Changes to an antibody Fv modelled against an OsmC family protein

The target, an OsmC family protein from Enterobacteriaceae or possibly one domain of it, had this sequence: MLVASAASCYVMTLAAMMDARKLPEADITVETTLTGVLDAGLRIAHDVHIVFDEKASAEEIQRVEVLVESADSACMVGNLLRKGGVEVTVQGHLSV

The starting binder was an antibody Fv: VH: QVQLQQWGAGLLKPSETLSLTCGVYGESFSGYYWSWVRQPPGKRLEWIGEISSSGSANYHPSLKSRVTISLDMSKNQFSLNLTSVTAADTAVYFCARLDLSPREGPYPWGQGTLVTVSS VL: DIQMTQSPSFVSASVGDRVTITCRASQGIGKNLAWYQQKPGKAPKLVIYAADKLESGVPSRFSGSGSGTEFTLTISSLQPEDFATYYCQHDIFQVSFGQGTKLEIK

The predicted pose of the binder on its target:
Amino acid sequence: MLVASAASCYVMTLAAMMDARKLPEADITVETTLTGVLDAGLRIAHDVHIVFDEKASAEEIQRVEVLVESADSACMVGNLLRKGGVEVTVQGHLSV
Amino acid sequence: QVQLQQWGAGLLKPSETLSLTCGVYGESFSGYYWSWVRQPPGKRLEWIGEISSSGSANYHPSLKSRVTISLDMSKNQFSLNLTSVTAADTAVYFCARLDLSPREGPYPWGQGTLVTVSS
Amino acid sequence: DIQMTQSPSFVSASVGDRVTITCRASQGIGKNLAWYQQKPGKAPKLVIYAADKLESGVPSRFSGSGSGTEFTLTISSLQPEDFATYYCQHDIFQVSFGQGTKLEIK
């Protein structure tokens, strides 16, 4: 449940940011992993794959690349986890 | 070297339509969002809206009902129309490239146009 | 709708002083942040982009730092030409500016 909640918050935040600027819809999938041990700290990592329509411009793709990091910074679930001492990271993979 | 030049009428009466045009020189219009910003005397900068080279416009919600930003690709120009002006619309108006992505600069501003709305 | 809040609203300082101005975003914006300098009667000029990168032609006494929700602009040794109003800006959902910080000579 924790991993699923973090992943859902991230994807919804990213999608909302893209929609606000009328950027092209894309297939967004995230693989979210929880690692670490209770006493040594927990880590959540989002591995984000974004596949654009062929018609998406290089400019539009570059804009979404900026939003990958911004969405992590804005994600409420991720930020609550950070307050709890969990490390949260994101890496994006953008393609056409 | 990119330069923005702006023009339009600077004195209006209440209920008139503000109309300003910005020309983009020295670089292609394409690939960027282009903005209008205003600054009432002694007050903060206020973003009005933007337009992309595809004609997609986004406006500040407080002005959306009165504002139209238009584009003319053949002249490398974009324009601002703000309807039903009042004294609260008195400001210096700027065109600018505020697009923080992509990271190909510069970030030019027009020279500014004082628009005064008087009775 | 990400609000930008600058602090302080005013700084009174002397030539040679170190000055730090803070900008806070209501939601995370990564490094999507710029700092502008504006003198009376003039258009703003870009000083810092990408939160911490110095614009070409800007003196090295200016620096920026931060990521996410908290950002700073620092002037390491204030010069007479640095007295101006400073604004932060992002463009995530829409373009938004901070309310400005006026830097005045003491």

The site was a largely helical surface, formed by the target's stretch from Met17 to Leu23 and the helix running from about Glu59 to Ala74. Residues are numbered sequentially along each chain, not by an antibody scheme. Binder residues are marked heavy or light, and all others belong to the target. Nothing was measured in a laboratory, so every structure and outcome here is a computed prediction.

At the start, heavy Glu50 and light Asp91 formed salt bridges with Arg21, and heavy Asp99 formed one with Arg63. Heavy Tyr33 lay against Arg63 and hydrogen-bonded to the backbone of Arg21, while heavy Ala57 and Asn58 met Lys22. Light Ile92 and Phe93 covered Met17, and the backbone of light Ile29 bonded to Ser70. This was the first working design.

1. Leucine in place of heavy Asp99 appeared to compromise predicted binding. The aspartate, in CDR-H3, had paired with Arg63, and without it the complex could not be modelled reliably. Leucine is similar in size but offers an arginine neither charge nor hydrogen bonds, which probably explains the loss. The change was dropped.

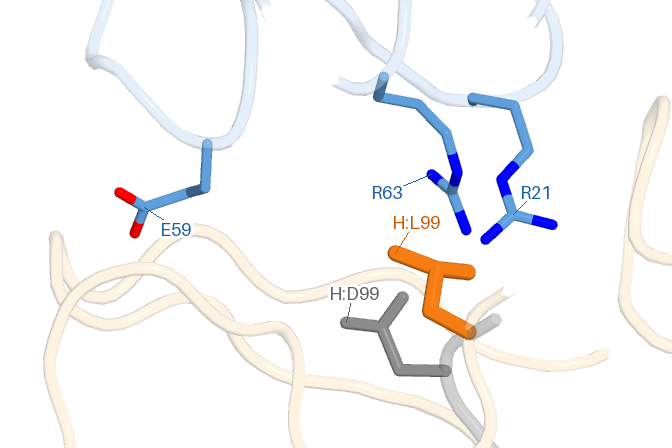
Leucine in place of heavy Asp99 near Arg21, Glu59 and Arg63, with the old side chain gray, the new one orange and the target's residues blue. Each close-up shows one of several predicted models, with close polar atoms joined by dashes; the text counts only contacts that most of the models share.

2. Glutamine in place of heavy Tyr33 was predicted to impair binding. The CDR-H1 tyrosine had rested on Arg63 while reaching the backbone of Arg21, and the variant found no dependable placement. Glutamine can form hydrogen bonds, but presumably could not replace a rigid ring that also carries a polar tip. Tyrosine stayed.

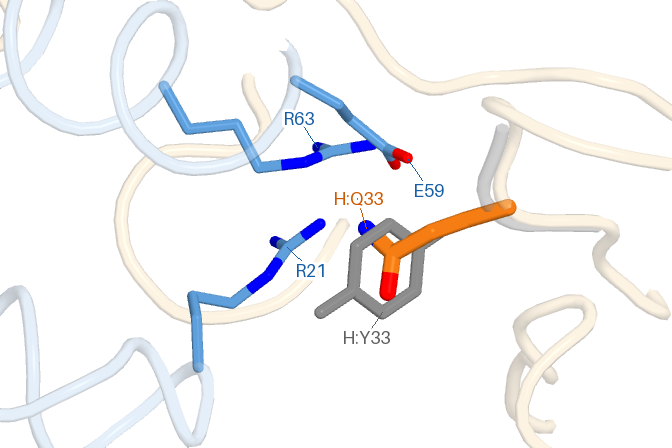
Glutamine in place of heavy Tyr33, laid onto the earlier pose beside Arg21, Glu59 and Arg63.

3. With tyrosine in place of light Gly28, the computed outcome was essentially no change. The CDR-L1 glycine had only grazed Met17, Ser70, Ser73 and Ala74. The tyrosine reached Met76 and Asn79 and hydrogen-bonded to Lys83, and heavy Glu50 settled against Arg21. Extra contact at the rim evidently did not guarantee a gain, and the change was not kept.

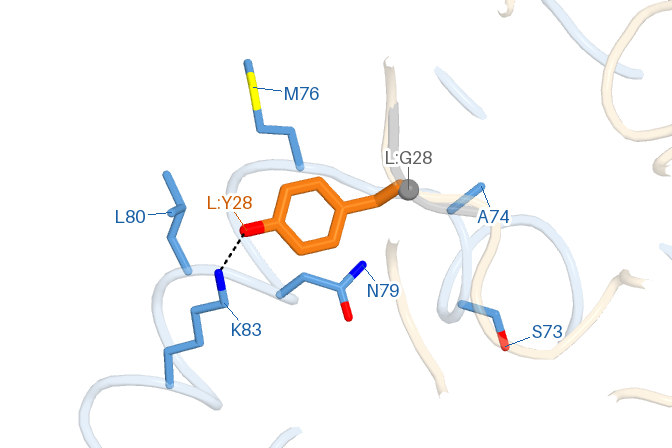
Tyrosine in place of light Gly28 near Met76, Asn79 and Lys83, with the old binder laid onto the new pose.

4. A design with tryptophan in place of both heavy Asn58 and heavy Asp99 was expected to bind far more loosely than the working design. The CDR-H2 asparagine had lain against Lys22 and the aspartate had paired with Arg63, but now no credible complex emerged. Lost charge and added bulk could both have contributed, and their shares cannot be separated. Both changes were discarded.

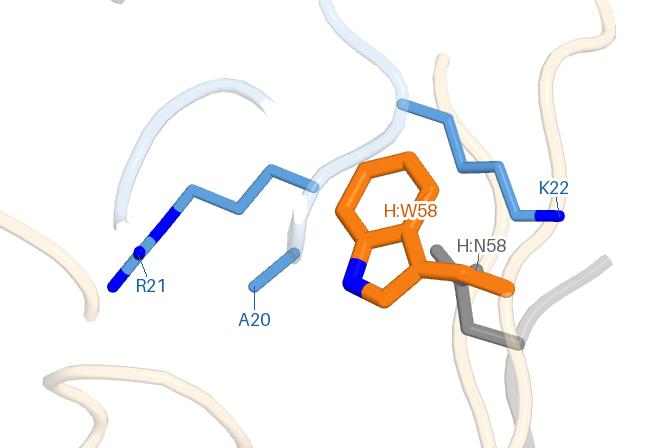
Tryptophan in place of heavy Asn58 beside Ala20, Arg21 and Lys22.

5. Threonine in place of heavy Ser56, together with serine in place of light Phe93, appeared to boost modelled binding. The threonine, in CDR-H2, brushed Lys22 as its predecessor had, and now Glu60 too. In CDR-L3, the phenylalanine had covered Ala16, Met17 and Ala20, whereas the serine only skimmed Ala20 and Arg21. Heavy Tyr33 and Ser52 came against Glu59, and heavy Glu50 gained a salt bridge with Arg63. In exchange, Arg21 lost its hydrogen bond from heavy Tyr33 and its salt bridge with light Asp91. Removing the ring may have let the Fv reseat, although neither change was tested alone. This became the working design.

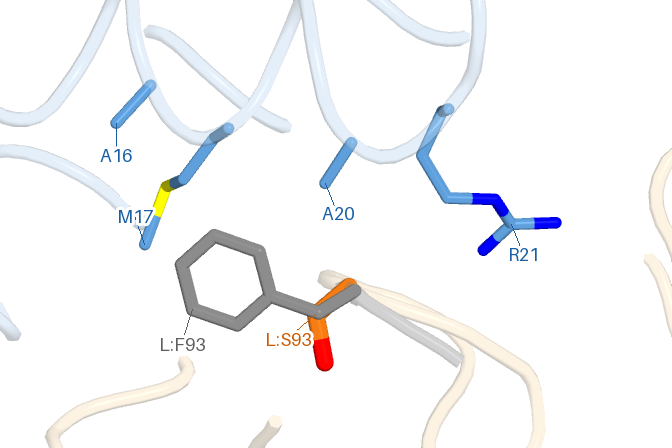
Serine in place of light Phe93 near Ala16, Met17, Ala20 and Arg21.

6. Tyrosine in place of light Gly30 was predicted to improve binding. The backbone hydrogen bond from this CDR-L1 position to Ser73 survived, and the new ring lay against Glu69. Light Asn32 also gained a hydrogen bond to Ser70. The ring probably added useful surface along the helix without disturbing the loop's hold, enough to outweigh a new approach of like charges between heavy Lys64 and the target's Lys22. The change was carried forward.

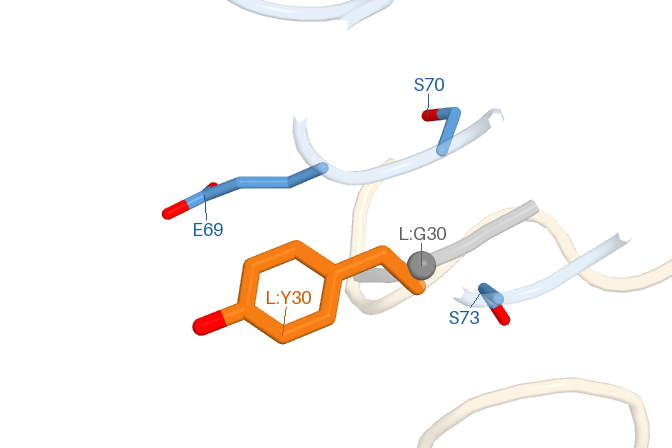
Tyrosine in place of light Gly30 alongside Glu69, Ser70 and Ser73.

7. For isoleucine in place of heavy Leu98, the modelled result was about even. Neither side chain at this CDR-H3 position made lasting contact with the target, as one might expect of a neutral swap between isomers. Heavy Asn58 did close on Lys22, and heavy Ser101 on Arg63, but to no clear benefit. The working design stood.

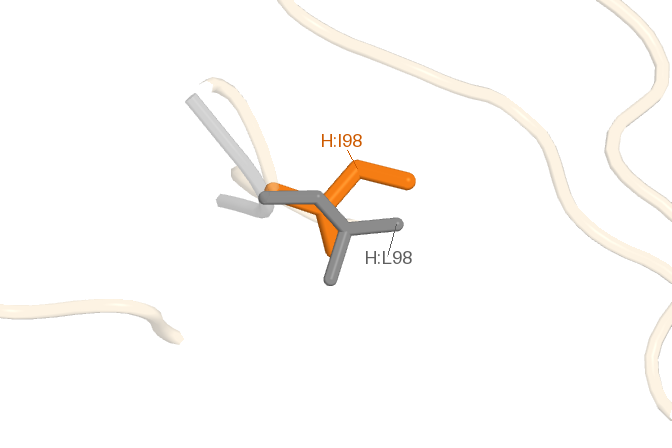
Isoleucine in place of heavy Leu98, with no target residue close enough to draw.

8. Tyrosine in place of light Asp91, combined with methionine in place of light Ile92, gave a design likely, by prediction, to be far weaker. In the working design both CDR-L3 residues bonded to Arg21 through their backbones. The aspartate also paired with Arg63, and the isoleucine nestled against Met17, Leu67 and Ser70. The variant could not be placed with confidence. It had traded an acid for a bulky ring and a branched side chain for a flexible one, and either might have been responsible. Neither was retained.

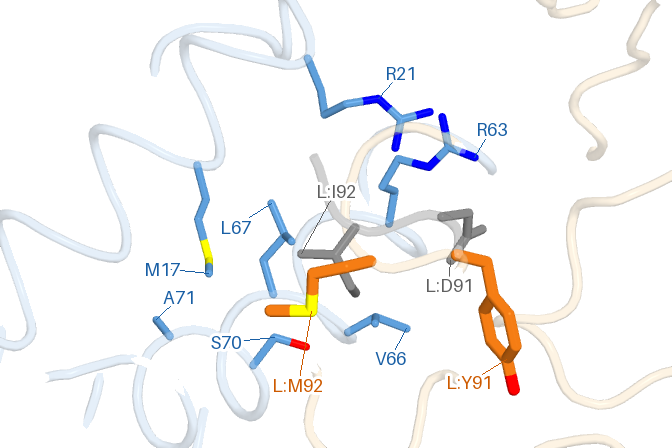
Tyrosine and methionine in place of light Asp91 and Ile92, laid onto the earlier pose near Met17, Arg21, Arg63, Leu67 and Ser70.

9. Leucine in place of light Gly28, with glycine in place of light Ser93, appeared to compromise computed binding severely. Both original residues had made only glancing contacts, yet the Fv shifted on the target. The leucine ended up just reaching Ala40, and the new glycine bonded backbone to backbone with Lys83. Gone were the salt bridges from heavy Glu50 to Arg21 and from heavy Arg103 to Glu69, along with the bond from heavy Asn58 to the Arg21 backbone. Tyrosine had been tolerated at light 28 in an earlier design, so bulk alone is a doubtful explanation, and a looser CDR-L3 may have contributed. The pair was dropped.

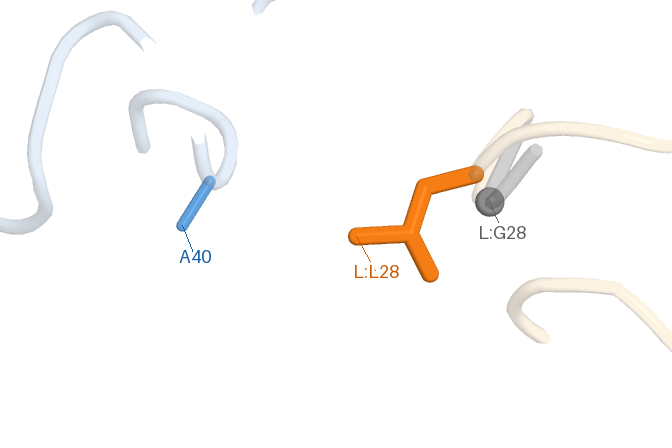
Leucine in place of light Gly28 near Ala40, with the old binder laid onto the new pose.

10. Leucine in place of heavy Phe29, with aspartate in place of light Gln94, had no clear effect on predicted binding. Heavy 29, in CDR-H1, stayed clear of the target. Light 94, in CDR-L3, remained at the fringe of Arg21, and the new acid formed no salt bridge with it. Being near an arginine was apparently not enough, and neither change was adopted.

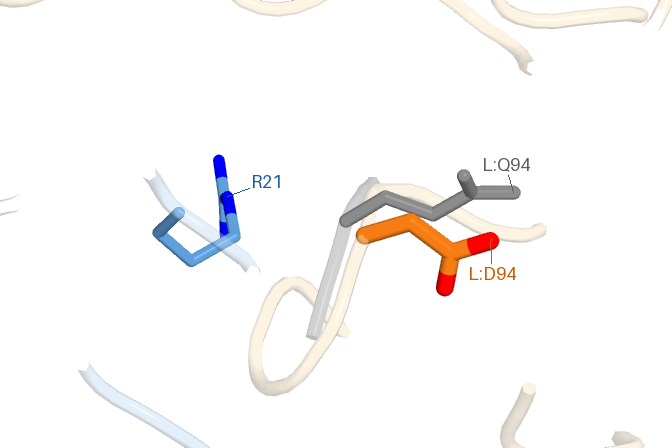
Aspartate in place of light Gln94 near Arg21.

11. The computed outcome of phenylalanine in place of heavy Tyr33 was a large loss. The tyrosine had been lying against Glu59 and Arg63, and removing only its hydroxyl left no trustworthy model of the complex. That hydroxyl had no evident hydrogen bond to the target at this stage, so the contacts do not explain the size of the effect. A polar tip may simply suit these charged surroundings. Tyrosine was kept.

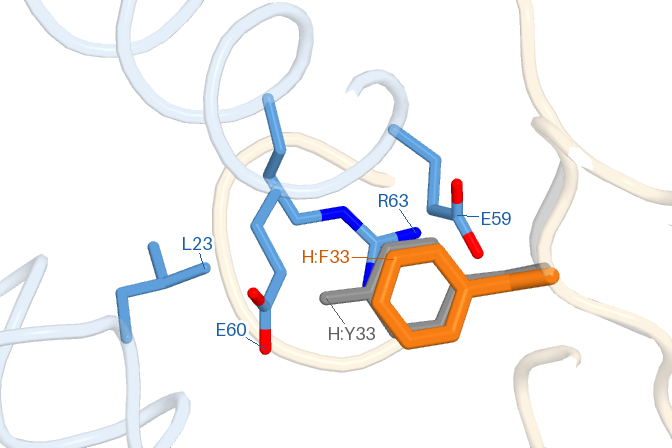
Phenylalanine in place of heavy Tyr33, laid onto the earlier pose near Leu23, Glu59, Glu60 and Arg63.

12. Asparagine in place of heavy Ser54 left expected binding on a par with the working design. The CDR-H2 serine had hovered near Ser57, Glu59 and Glu60. The longer amide hydrogen-bonded to Glu60, and heavy Asn58 came against Lys22. An exposed hydrogen bond competes with water, which may be why it brought so little. The change was left out.

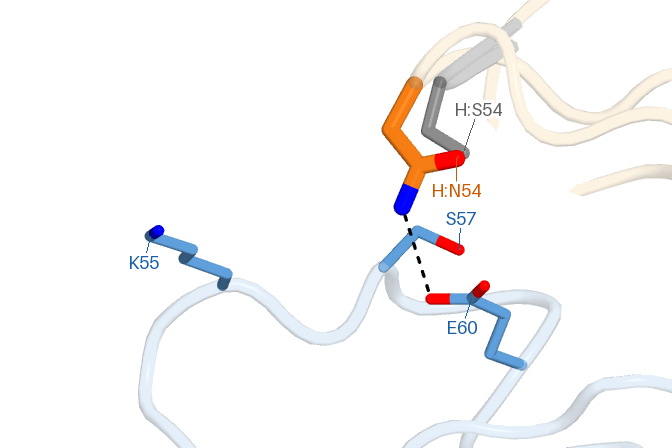
Asparagine in place of heavy Ser54 near Lys55, Ser57 and Glu60.

13. Glutamine in place of heavy Asp99 appeared to weaken modelled binding. The salt bridge with Arg63 gave way to faint contact with Gln62 and Arg63. Nearby, heavy Ser101 came off Gln62, and heavy Arg103 exchanged its salt bridge with Glu69 for a hydrogen bond to Gln62. Since both a polar and a hydrophobic replacement had fallen short, the negative charge was probably what counted. Aspartate remained.

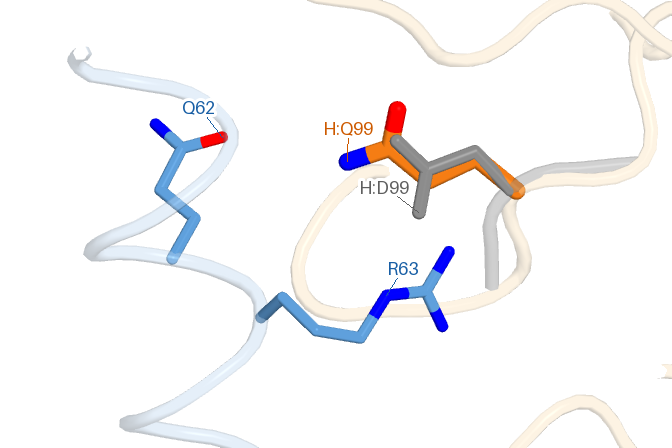
Glutamine in place of heavy Asp99 beside Gln62 and Arg63.

14. Isoleucine in place of heavy Leu98, this time with glutamine in place of light Glu55, was predicted to strengthen binding. Neither position held any steady contact with the target, before or after. Heavy Asn58 came against Lys22, while light Ile92 lost its backbone bond to Arg21. The isoleucine alone had been neutral in the same working design, which points to the CDR-L2 glutamine or to the combination. The contacts do not show why it helped. Both changes entered the working design.

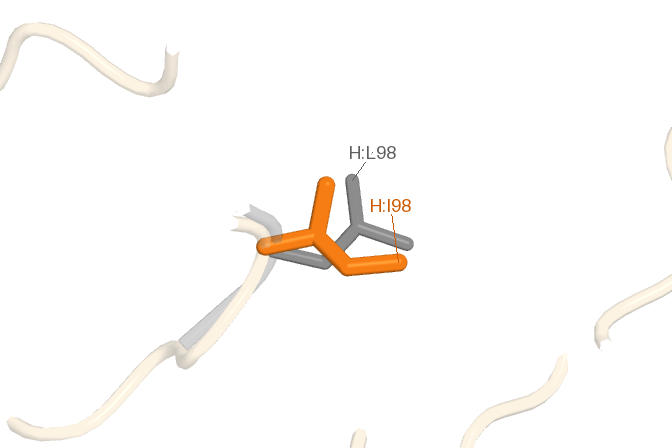
Isoleucine in place of heavy Leu98, with no target residue near enough to be shown.

15. With leucine in place of heavy Pro102, the computed outcome was an improvement. Like the proline, the leucine only brushed Gln62. Its neighbour, heavy Ser101, gained a hydrogen bond to Gln62 and contact with Val66, while heavy Gly31 lost a backbone bond to Glu59. Releasing the proline's constraint plausibly let CDR-H3 settle against the helix. The change was kept.

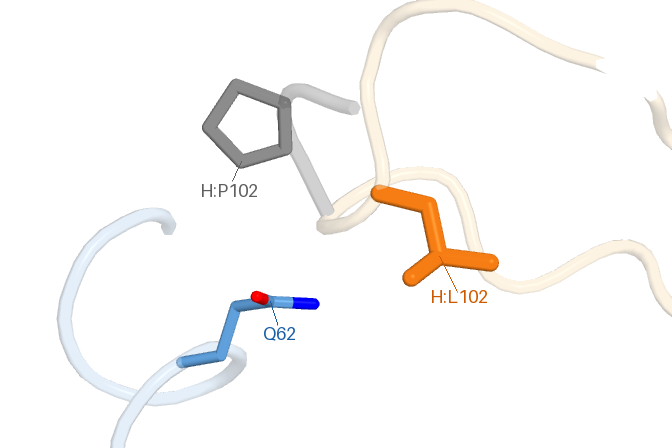
Leucine in place of heavy Pro102 near Gln62, with the old binder laid onto the new pose.

16. A design with serine in place of heavy Tyr33 and threonine in place of light Ser93 was expected to be far looser than the working design. The tyrosine had spanned Glu59, Glu60 and Arg63, whereas light Ser93 had hardly met Ala20 and Arg21. No reliable arrangement was found for the variant. The earlier results at heavy 33 make the lost tyrosine the likelier cause, though the threonine was not tested separately. Both were set aside.

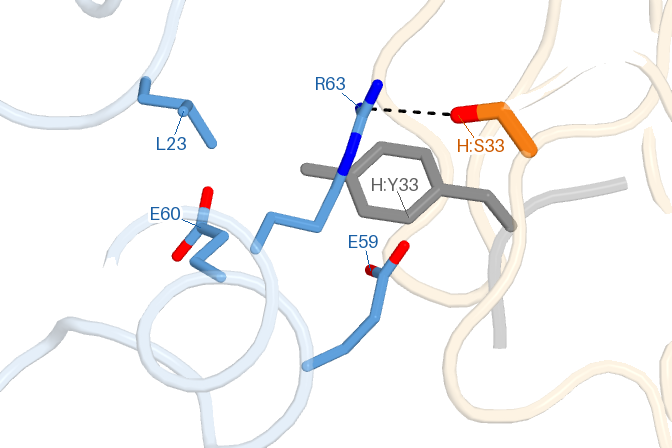
Serine in place of heavy Tyr33 near Leu23, Glu59, Glu60 and Arg63.

The best design overall was the one reached with design 15. It carried heavy Thr56, Ile98 and Leu102 and light Tyr30, Gln55 and Ser93, and was predicted to bind far better than the start, with a confidently modelled interface.

Its sequence was: VH: QVQLQQWGAGLLKPSETLSLTCGVYGESFSGYYWSWVRQPPGKRLEWIGEISSSGTANYHPSLKSRVTISLDMSKNQFSLNLTSVTAADTAVYFCARIDLSLREGPYPWGQGTLVTVSS VL: DIQMTQSPSFVSASVGDRVTITCRASQGIYKNLAWYQQKPGKAPKLVIYAADKLQSGVPSRFSGSGSGTEFTLTISSLQPEDFATYYCQHDISQVSFGQGTKLEIK

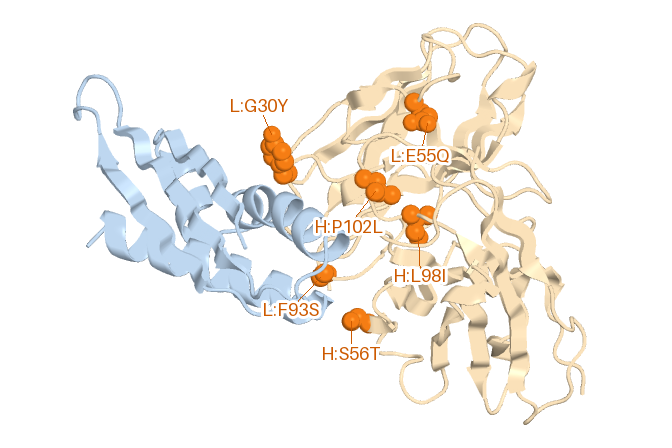
The whole final complex, with the target pale blue, the binder pale orange and the side chains that differ from the start shown as orange spheres.

For this target, the predictions favor acids that meet its two arginines: heavy Glu50 paired with both Arg21 and Arg63, and heavy Asp99 with Arg63. They favor tyrosine specifically at heavy 33, across Glu59, Glu60 and Arg63. Small polar residues completed the heavy-chain surface, with heavy Ser52 and Ser53 at Glu59, heavy Asn58 at Arg21 and Lys22, and heavy Ser101 at Gln62 and Val66, where leucine did better than proline as its neighbour.

On the light chain, the models favor tyrosine at 30 against Glu69, with the backbones of light 29 and 30 bonded to Ser73 and light Asn32 to Ser70. They support keeping light Asp91 beside Arg21 and the hydrophobic light Ile92 against Met17 and Leu67, although these two were only changed together. Serine at light 93 and glutamine at light 55 likewise came in as parts of pairs. The predictions argue against neutralizing heavy Asp99, replacing heavy Tyr33 even conservatively, or assuming that another contact at the rim will tighten binding.